Engineer: The target is an ImmA/IrrE family metallo-endopeptidase from Betaproteobacteria.
Target sequence: MISEQCGEFSEQYFLRGQRVAPVNQSDIEFYARRLCKLLQLNSKKHISVLEAIENLRAHHGIPLDLDPIEDEKWELYGIAEALCEPSTMTIVMPNTLYVRMAENDPEALFVLFHELGHIFLSHKPVLHFKRDTAAVQEEDSEWQADVFATAALQAIFPKGLPKQLNLF
Starting nanobody, residues numbered sequentially: EVQLVESGGGLVQPGGSLRLSCTASGMLDFIVKMGWYRQAPGNQRELAATIKHSGSTNYADSVKGRFTISRDKNTVYLQMNSLKPEDTAVYYCHLLLLNYSSTLDNYWGQGTQVTVSS

Predicted complex (target, then binder):
């Protein structure tokens, strides 16, 4: 509900996602950079991010699974760009987006690392927050995932990051 | 309302074979994948094999070349050959469903015991 204070807009922060335990930006960025090191994405090695994820499963026992679905079927559900199922570490996306991820397209990789943010930041709703306390940005699961993805892409594209990812 | 019915577990000698089956029933909108996970006493549950709607398969390194997953409509099979004592576990059928409300739902079987012992 929007405040009715005249002459000044005093608005409560509106959650884009679930309210979760707060994490500050620097900690999120640290976790994202650690994942990129594990994936060897800041090396001079020229591998696709999808190949790096496959190596993650093979060499570190982390069972991430990327599941493309035919674009026509995806459109029937009216879903955003991707879905994440954390208990099986599965990310589902349309085939067109998967192909763009394989090509290291920065916009597609942002979506991928946004979903990985939900997994690696262990997003669950906070069940016992004070109800009279307004939510803050650091408690927003979608903000946290965006910070995670932005930091990951900065590690991957240190000179070529698109301007839309600077919104953080 | 969605149910998974497993069968085919049991006791077998090392080097033997078993075939697990699991049939999904109920309101099955879109099956993203089906698979088998296993859990030995005192261990974490781990993936054994999956098969995606596309027919693409994935196996844990520990079972590659010995296990084969296949699917016929709403039934998934796991052919387990050259069984070893370390394959002893409860095997759980898994279904990942994309439902009409645009969410991903997991369904798990009750588990079937596989014991490899002389």
Every structure and every verdict on binding here is computed; nothing has been measured. Could I trouble you to assess whether H53->N/N58->F turns this nanobody into a better or a worse binder?

Analyst: A better binder, as predicted, so both mutations are carried forward. Both positions are in CDR2. H53 packs against the target's I69 and hydrogen-bonds to its E70, and N53 holds neither contact steadily. N58 only grazes target R57, whereas F58 packs on R57 and P63. Phenylalanine's larger nonpolar surface may outweigh what H53 gives up, though the pair isn't separated here.

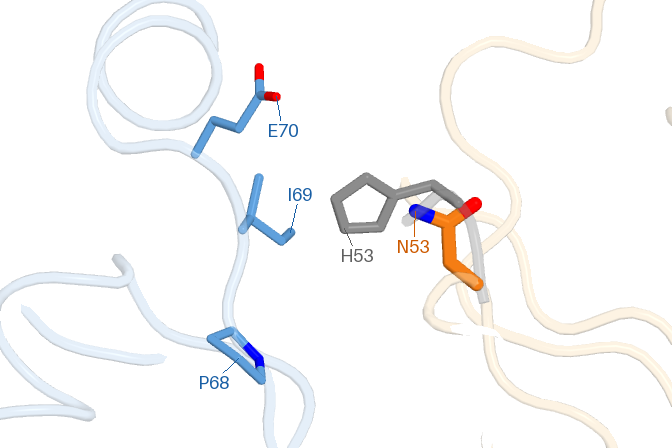
Close-up of H53->N, with the old side chain in gray, the new one in orange and target residues P68, I69 and E70 in blue. Throughout, dashed lines are the polar contacts of just the one model drawn; the description keeps to bonds found in a majority of the models.

Engineer: I'm deciding whether to order the K52->S/S102->G mutant. Does it bind better or worse than the running best?

Analyst: Better; predicted binding improves, and both mutations join the running best. In CDR2, K52 forms a salt bridge with target D67, packs on D65 and D67, and hydrogen-bonds to the backbone of L66. S52 keeps only a light touch on D67. In CDR3, S102 hydrogen-bonds to the backbone of target Y77 and packs on I79, while G102 merely brushes Y77, I79 and L83. On paper this is a loss of contacts, so they don't explain the gain. The binder's K33, in CDR1, still offers a positive charge to this acidic patch, which may make K52 dispensable.

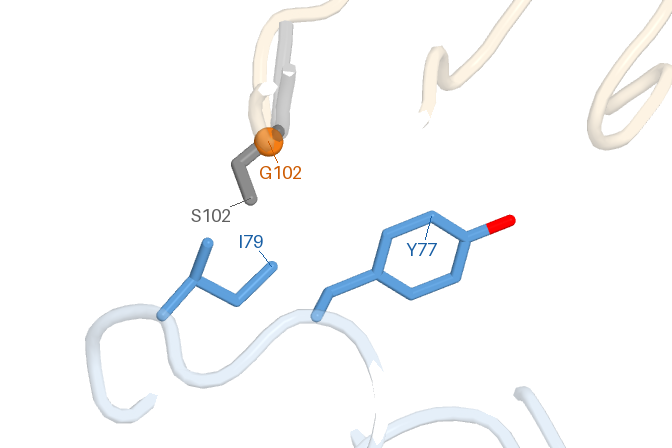
Close-up of S102->G, with target residues Y77 and I79.

Engineer: In a hypothetical where the running best acquires D29->N/L96->W, which direction would binding move?

Analyst: Sharply downward, by the prediction, and the running best stays as it is. D29, in CDR1, sits lightly against target Y77. L96, in CDR3, packs on target E85 and T90. The model finds no dependable placement for this mutant, so there are no new contacts to read. Tryptophan is much bulkier than leucine and may not fit where L96 sits, but D29->N changes at the same time and can't be cleared.

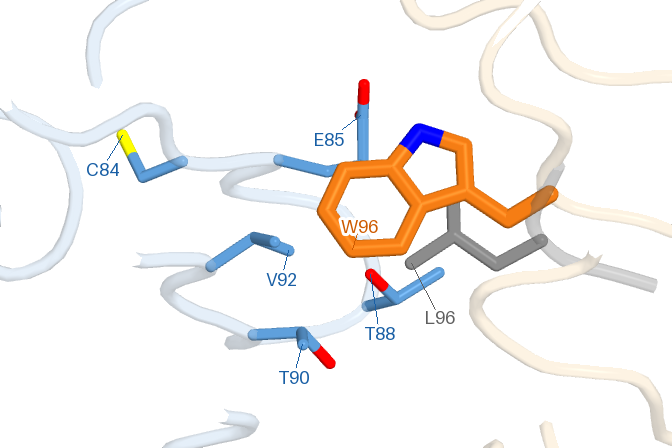
Close-up of L96->W, with target residues C84, E85, T88, T90 and V92.

Engineer: Predict the consequence of F58->L/G102->I for target engagement.

Analyst: Much weaker engagement is expected, and neither mutation is kept. In the running best, F58 packs on target R57, G61, I62 and P63. L58 holds R57 and reaches D65 but loses the other three, and the framework residue L47 also lets go of P63. I102 gains packing on target Y77, G78 and L83. K33 picks up a salt bridge with D67 but drops its hydrogen bond to the backbone of T88. Leucine, smaller and not aromatic, may cover too little of the surface around P63; the share owed to I102 is unknown.

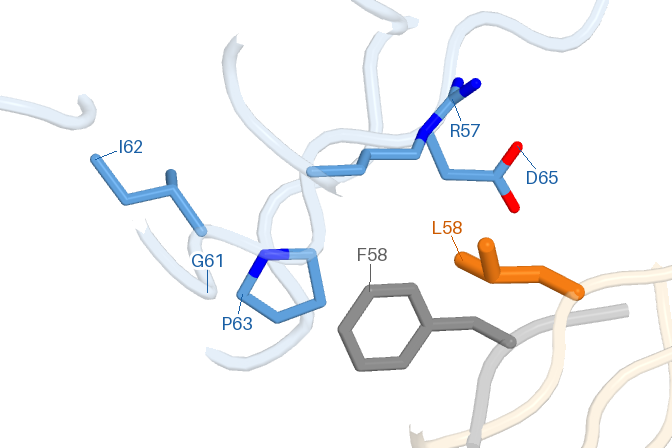
Close-up of F58->L, with target residues R57, G61, I62, P63 and D65.

Engineer: Could I trouble you to assess F58->W/G102->Y? Is that a better or a worse binder?

Analyst: A far worse one, according to the prediction, so the running best stands. W58 packs on the same four target residues as F58: R57, G61, I62 and P63. The visible changes are in CDR3. Y102 packs on target E75 and L76 and hydrogen-bonds to E75, while N106 loses its hydrogen bond to E85. A bulky side chain at 102 may disturb its neighbors, but this mutant alone can't rule out W58 as the cause.

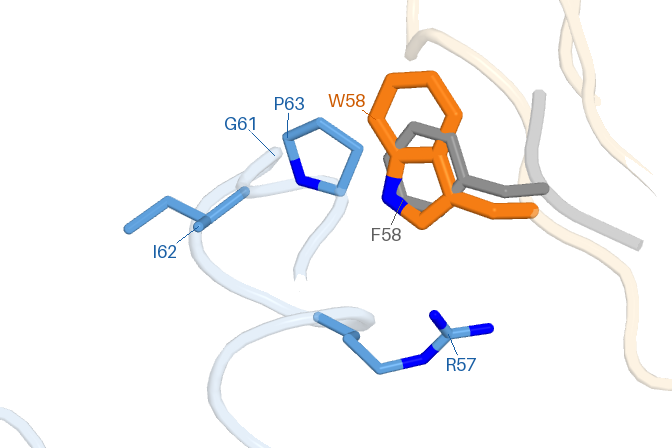
Close-up of F58->W in the mutant that also carries G102->Y, with target residues R57, G61, I62 and P63.

Engineer: I'm deciding whether to order F58->W/N99->D. Better or worse than the running best?

Analyst: Neither; predicted binding is about the same, and the running best keeps F58 and N99. W58 again packs on target R57, G61, I62 and P63. In CDR3, N99 and D99 both make only slight contact with target Y77. Two large aromatic residues seem interchangeable at 58, which is consistent with the unchanged contacts. It also shifts suspicion in the previous mutant toward G102->Y, without proving it.

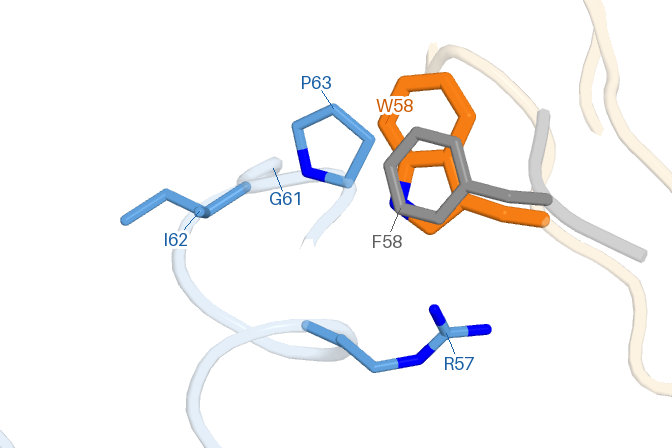
Close-up of F58->W in the mutant that also carries N99->D, with target residues R57, G61, I62 and P63.

Engineer: In a hypothetical where the running best acquires S54->T/N99->R, which direction would binding move?

Analyst: Upward, the model predicts, and both mutations are carried forward. S54, in CDR2, has no steady contact with the target; T54 packs on target P68. Threonine's extra methyl group plausibly supplies the nonpolar surface for that. R99 touches target Y77 as lightly as N99 does, so its contribution is unclear. Elsewhere, S52 gains a hydrogen bond to D67, L98 packs on I79, and Y100 packs on L76.

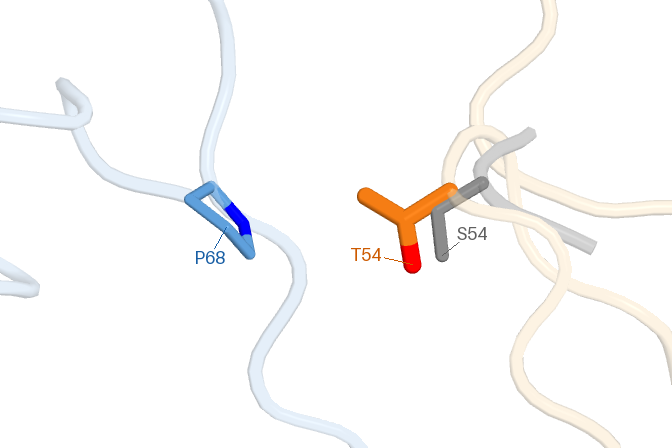
Close-up of S54->T, with target residue P68.

Engineer: Predict the consequence of V32->R/L98->I for target engagement.

Analyst: Much weaker engagement, on the prediction, so V32 and L98 stay. V32, in CDR1, packs on target D67 and V92; L98, in CDR3, packs on Y77 and I79. No reliable pose emerges for the mutant, leaving its contacts unknown. Since isoleucine is close to leucine in size and polarity, the large, charged arginine looks the likelier problem, especially beside nonpolar V92. That remains an inference.

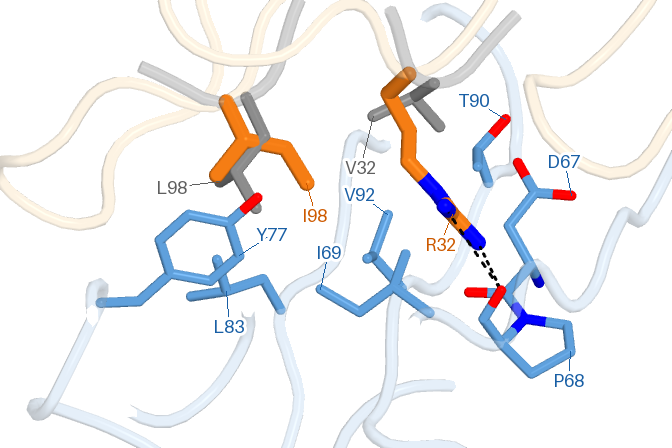
Close-up of L98->I and V32->R, with target residues D67, P68, I69, Y77, L83, T90 and V92.

Engineer: Could I trouble you to assess whether S52->K/F58->I makes a better or a worse binder?

Analyst: A worse binder, as modelled, and the running best is unchanged. K52 brings a salt bridge with target D65, a hydrogen bond to the backbone of L66 and packing on D67, in place of S52's hydrogen bond to D67. But I58 only skims R57 and D65, abandoning G61, I62 and P63. L47 loses P63 and T54 loses P68 as well. The added charge pairing apparently doesn't make up for the lost nonpolar packing.

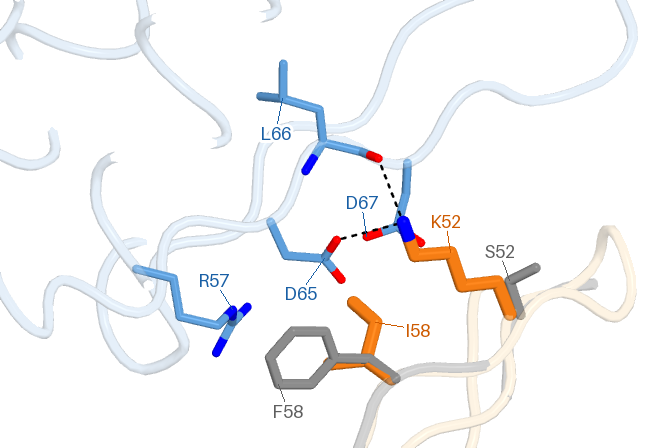
Close-up of F58->I and S52->K, with the old binder laid onto the new pose and target residues R57, D65, L66 and D67.

Engineer: I'm deciding whether to order F58->S/H94->L. Does it bind better or worse than the running best?

Analyst: Worse; binding is predicted to drop, so F58 and H94 remain. S58 trades all of F58's packing for one hydrogen bond to target D65. In CDR3, H94 barely meets target T88, while L94 packs on it. V32 loses its packing on D67, and S52 its hydrogen bond there. Serine is small and polar, so it probably can't replace the phenylalanine's broad nonpolar contact, though L94 may also play a part.

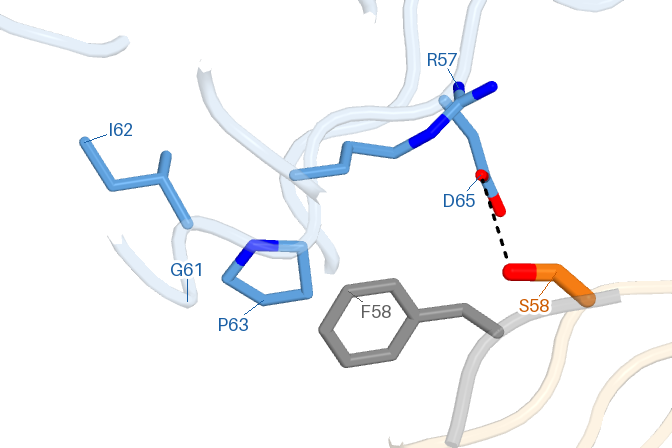
Close-up of F58->S, with target residues R57, G61, I62, P63 and D65.

Engineer: In a hypothetical where the running best acquires D29->N/V32->G, which direction would binding move?

Analyst: Steeply downward, by prediction; neither mutation is kept. N29 packs on target Y77, which D29 only grazes. G32 just touches D67 and loses V92. N53 gains hydrogen bonds to D67 and P68, but S52 loses its bond to D67, L98 its packing on I79, and Y100 its packing on L76. Glycine has no side chain to fill V32's place, a plausible cause that this pair can't isolate.

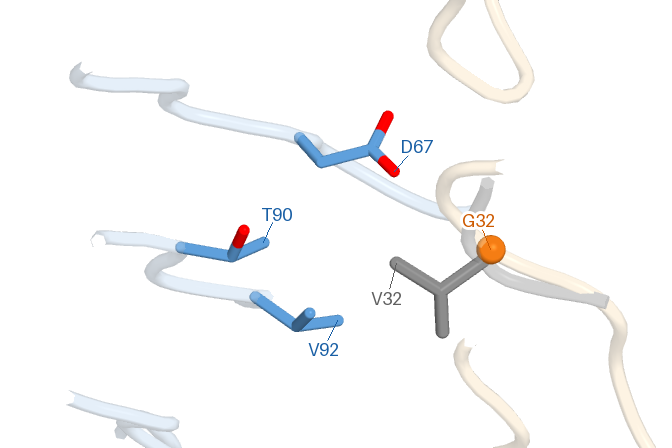
Close-up of V32->G, with target residues D67, T90 and V92.

Engineer: Predict the consequence of N53->H/F58->N for target engagement. It restores the starting residues at both positions.

Analyst: Far weaker engagement is predicted, so N53 and F58 stay. H53 gains plenty: hydrogen bonds to target D67 and the backbone of P68, plus packing on I69. N58, however, only lightly touches R57 and D65, losing the packing on G61, I62 and P63. S52 and T54 also lose their contacts with D67 and P68. Polar asparagine seems a poor stand-in for phenylalanine, and the new H53 contacts don't compensate.

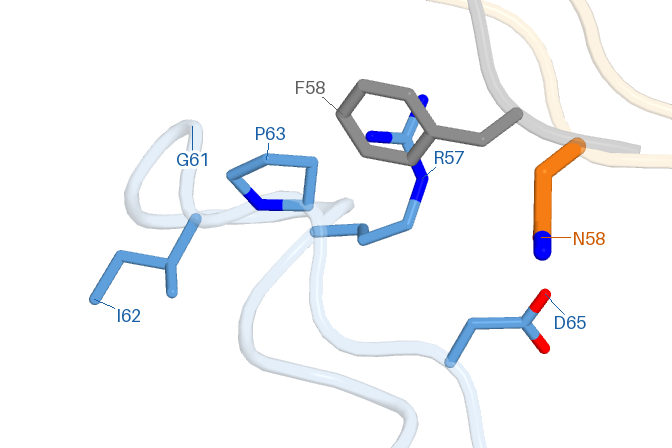
Close-up of F58->N, with target residues R57, G61, I62, P63 and D65.

Engineer: Could I trouble you to assess H94->Y/G102->V? Better binder or worse?

Analyst: A worse binder, the prediction says, and the running best holds. Locally, both mutations add contact: Y94 packs on and hydrogen-bonds to target T88, and V102 packs on I79. Meanwhile, K33 loses its hydrogen bond to the backbone of T88, and Y100 loses its packing on L76. Those losses may matter, but the contacts don't settle why the mutant falls behind or which mutation is responsible.

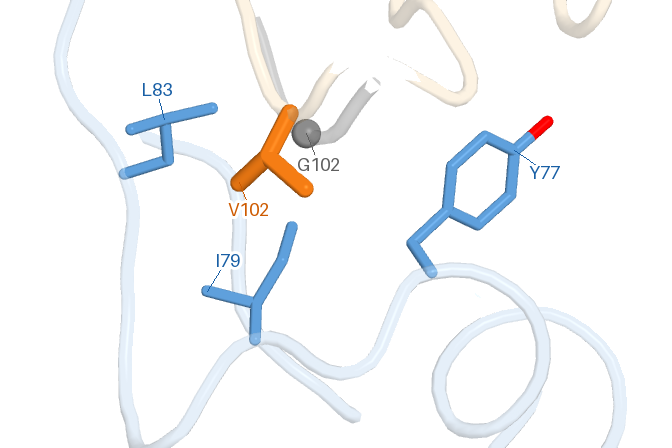
Close-up of G102->V, with target residues Y77, I79 and L83.

Engineer: I'm deciding whether to order K33->A/L104->Y. Better or worse than the running best?

Analyst: Worse; predicted binding drops a long way, and K33 and L104 are retained. K33 forms a salt bridge with target D65 and hydrogen bonds to T90 and the backbone of T88. L104, in CDR3, packs on L83, C84, E85 and V92. The mutant has no trustworthy pose to inspect. Alanine carries no charge to pair with D65, a likely loss, but tyrosine's extra bulk at 104 could be equally to blame.

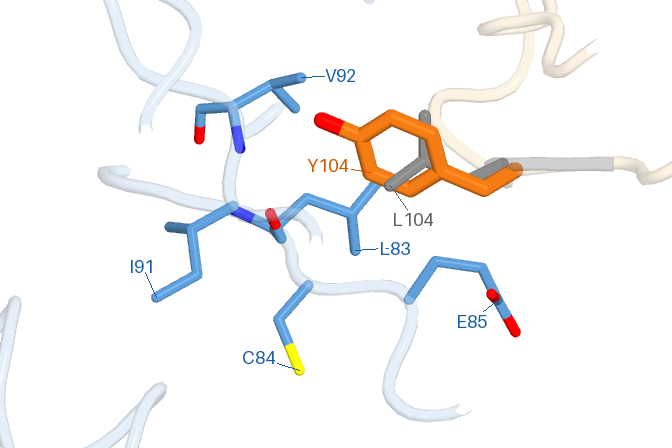
Close-up of L104->Y, with the mutant laid onto the earlier design's pose and target residues L83, C84, E85, I91 and V92.

Engineer: In a hypothetical where the running best acquires S56->R/G102->D, which direction would binding move?

Analyst: Strongly downward, as predicted, so neither mutation is adopted. S56, in CDR2, lies lightly against target R57. R56 forms a salt bridge with target E54 but also puts its positive charge close to R57, and like charges repel. D102 makes only slight contacts with Y77, G78, I79, A80 and L83, much as G102 does. The repulsion is a reasonable suspect, with D102's effect unresolved.

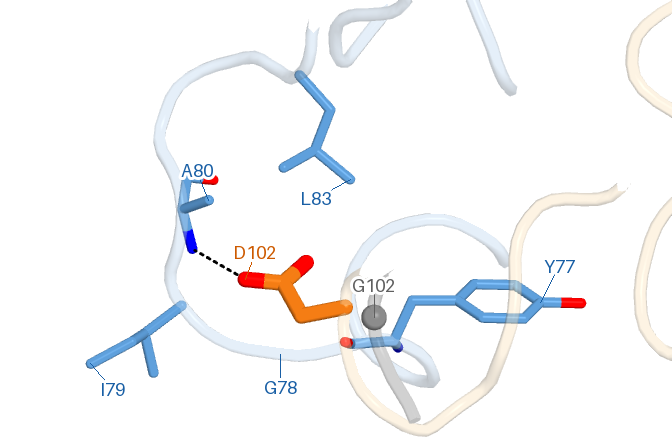
Close-up of G102->D, with target residues Y77, G78, I79, A80 and L83.

Engineer: Which design comes out on top, and what does this target want from a binder?

Analyst: The overall best is the S54->T/N99->R mutant, which also carries H53->N, N58->F, K52->S and S102->G. It is predicted to bind far better than the starting nanobody.
Final sequence: EVQLVESGGGLVQPGGSLRLSCTASGMLDFIVKMGWYRQAPGNQRELAATISNTGSTFYADSVKGRFTISRDKNTVYLQMNSLKPEDTAVYYCHLLLLRYSGTLDNYWGQGTQVTVSS

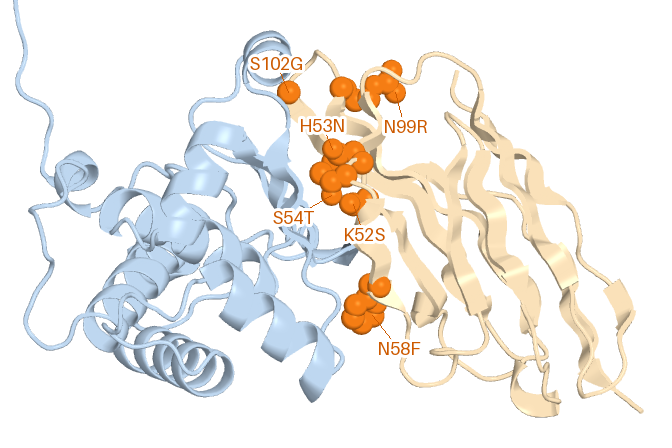
The whole final complex, with the target in pale blue, the binder in pale orange and the side chains that differ from the start as orange spheres.

Analyst: The clearest preference in the predictions is for a large aromatic side chain at 58, over target R57, G61, I62 and P63. Phenylalanine and tryptophan both cover that patch; leucine, isoleucine, serine and asparagine all lose part of it and appear only in mutants that rank lower, though always with a second mutation.

In CDR1, the predictions favor a compact nonpolar residue at 32, against D67 and V92, and a positive charge at 33, facing D65. In CDR3, they favor keeping leucine at 96, 98 and 104, where it packs on E85 and T90, on Y77 and I79, and around L83 and V92. All of these changes are tested in pairs, so the evidence for each position is suggestive. F30, Y100 and N106 also contribute contacts, but no mutation tests them.

Small residues suit 52 and 54: serine can hydrogen-bond to D67, and threonine can pack on P68. A second lysine at 52 looks unnecessary while K33 is present. Glycine is the safest choice at 102, since isoleucine, tyrosine, valine and aspartate all occur in lower-ranked mutants, though none is tested alone. Avoid placing a positive charge at 56, near R57.

The broader lesson is that more contacts don't guarantee stronger predicted binding. Several mutants gain hydrogen bonds or salt bridges and still rank lower, often when the nonpolar packing around P63 is lost.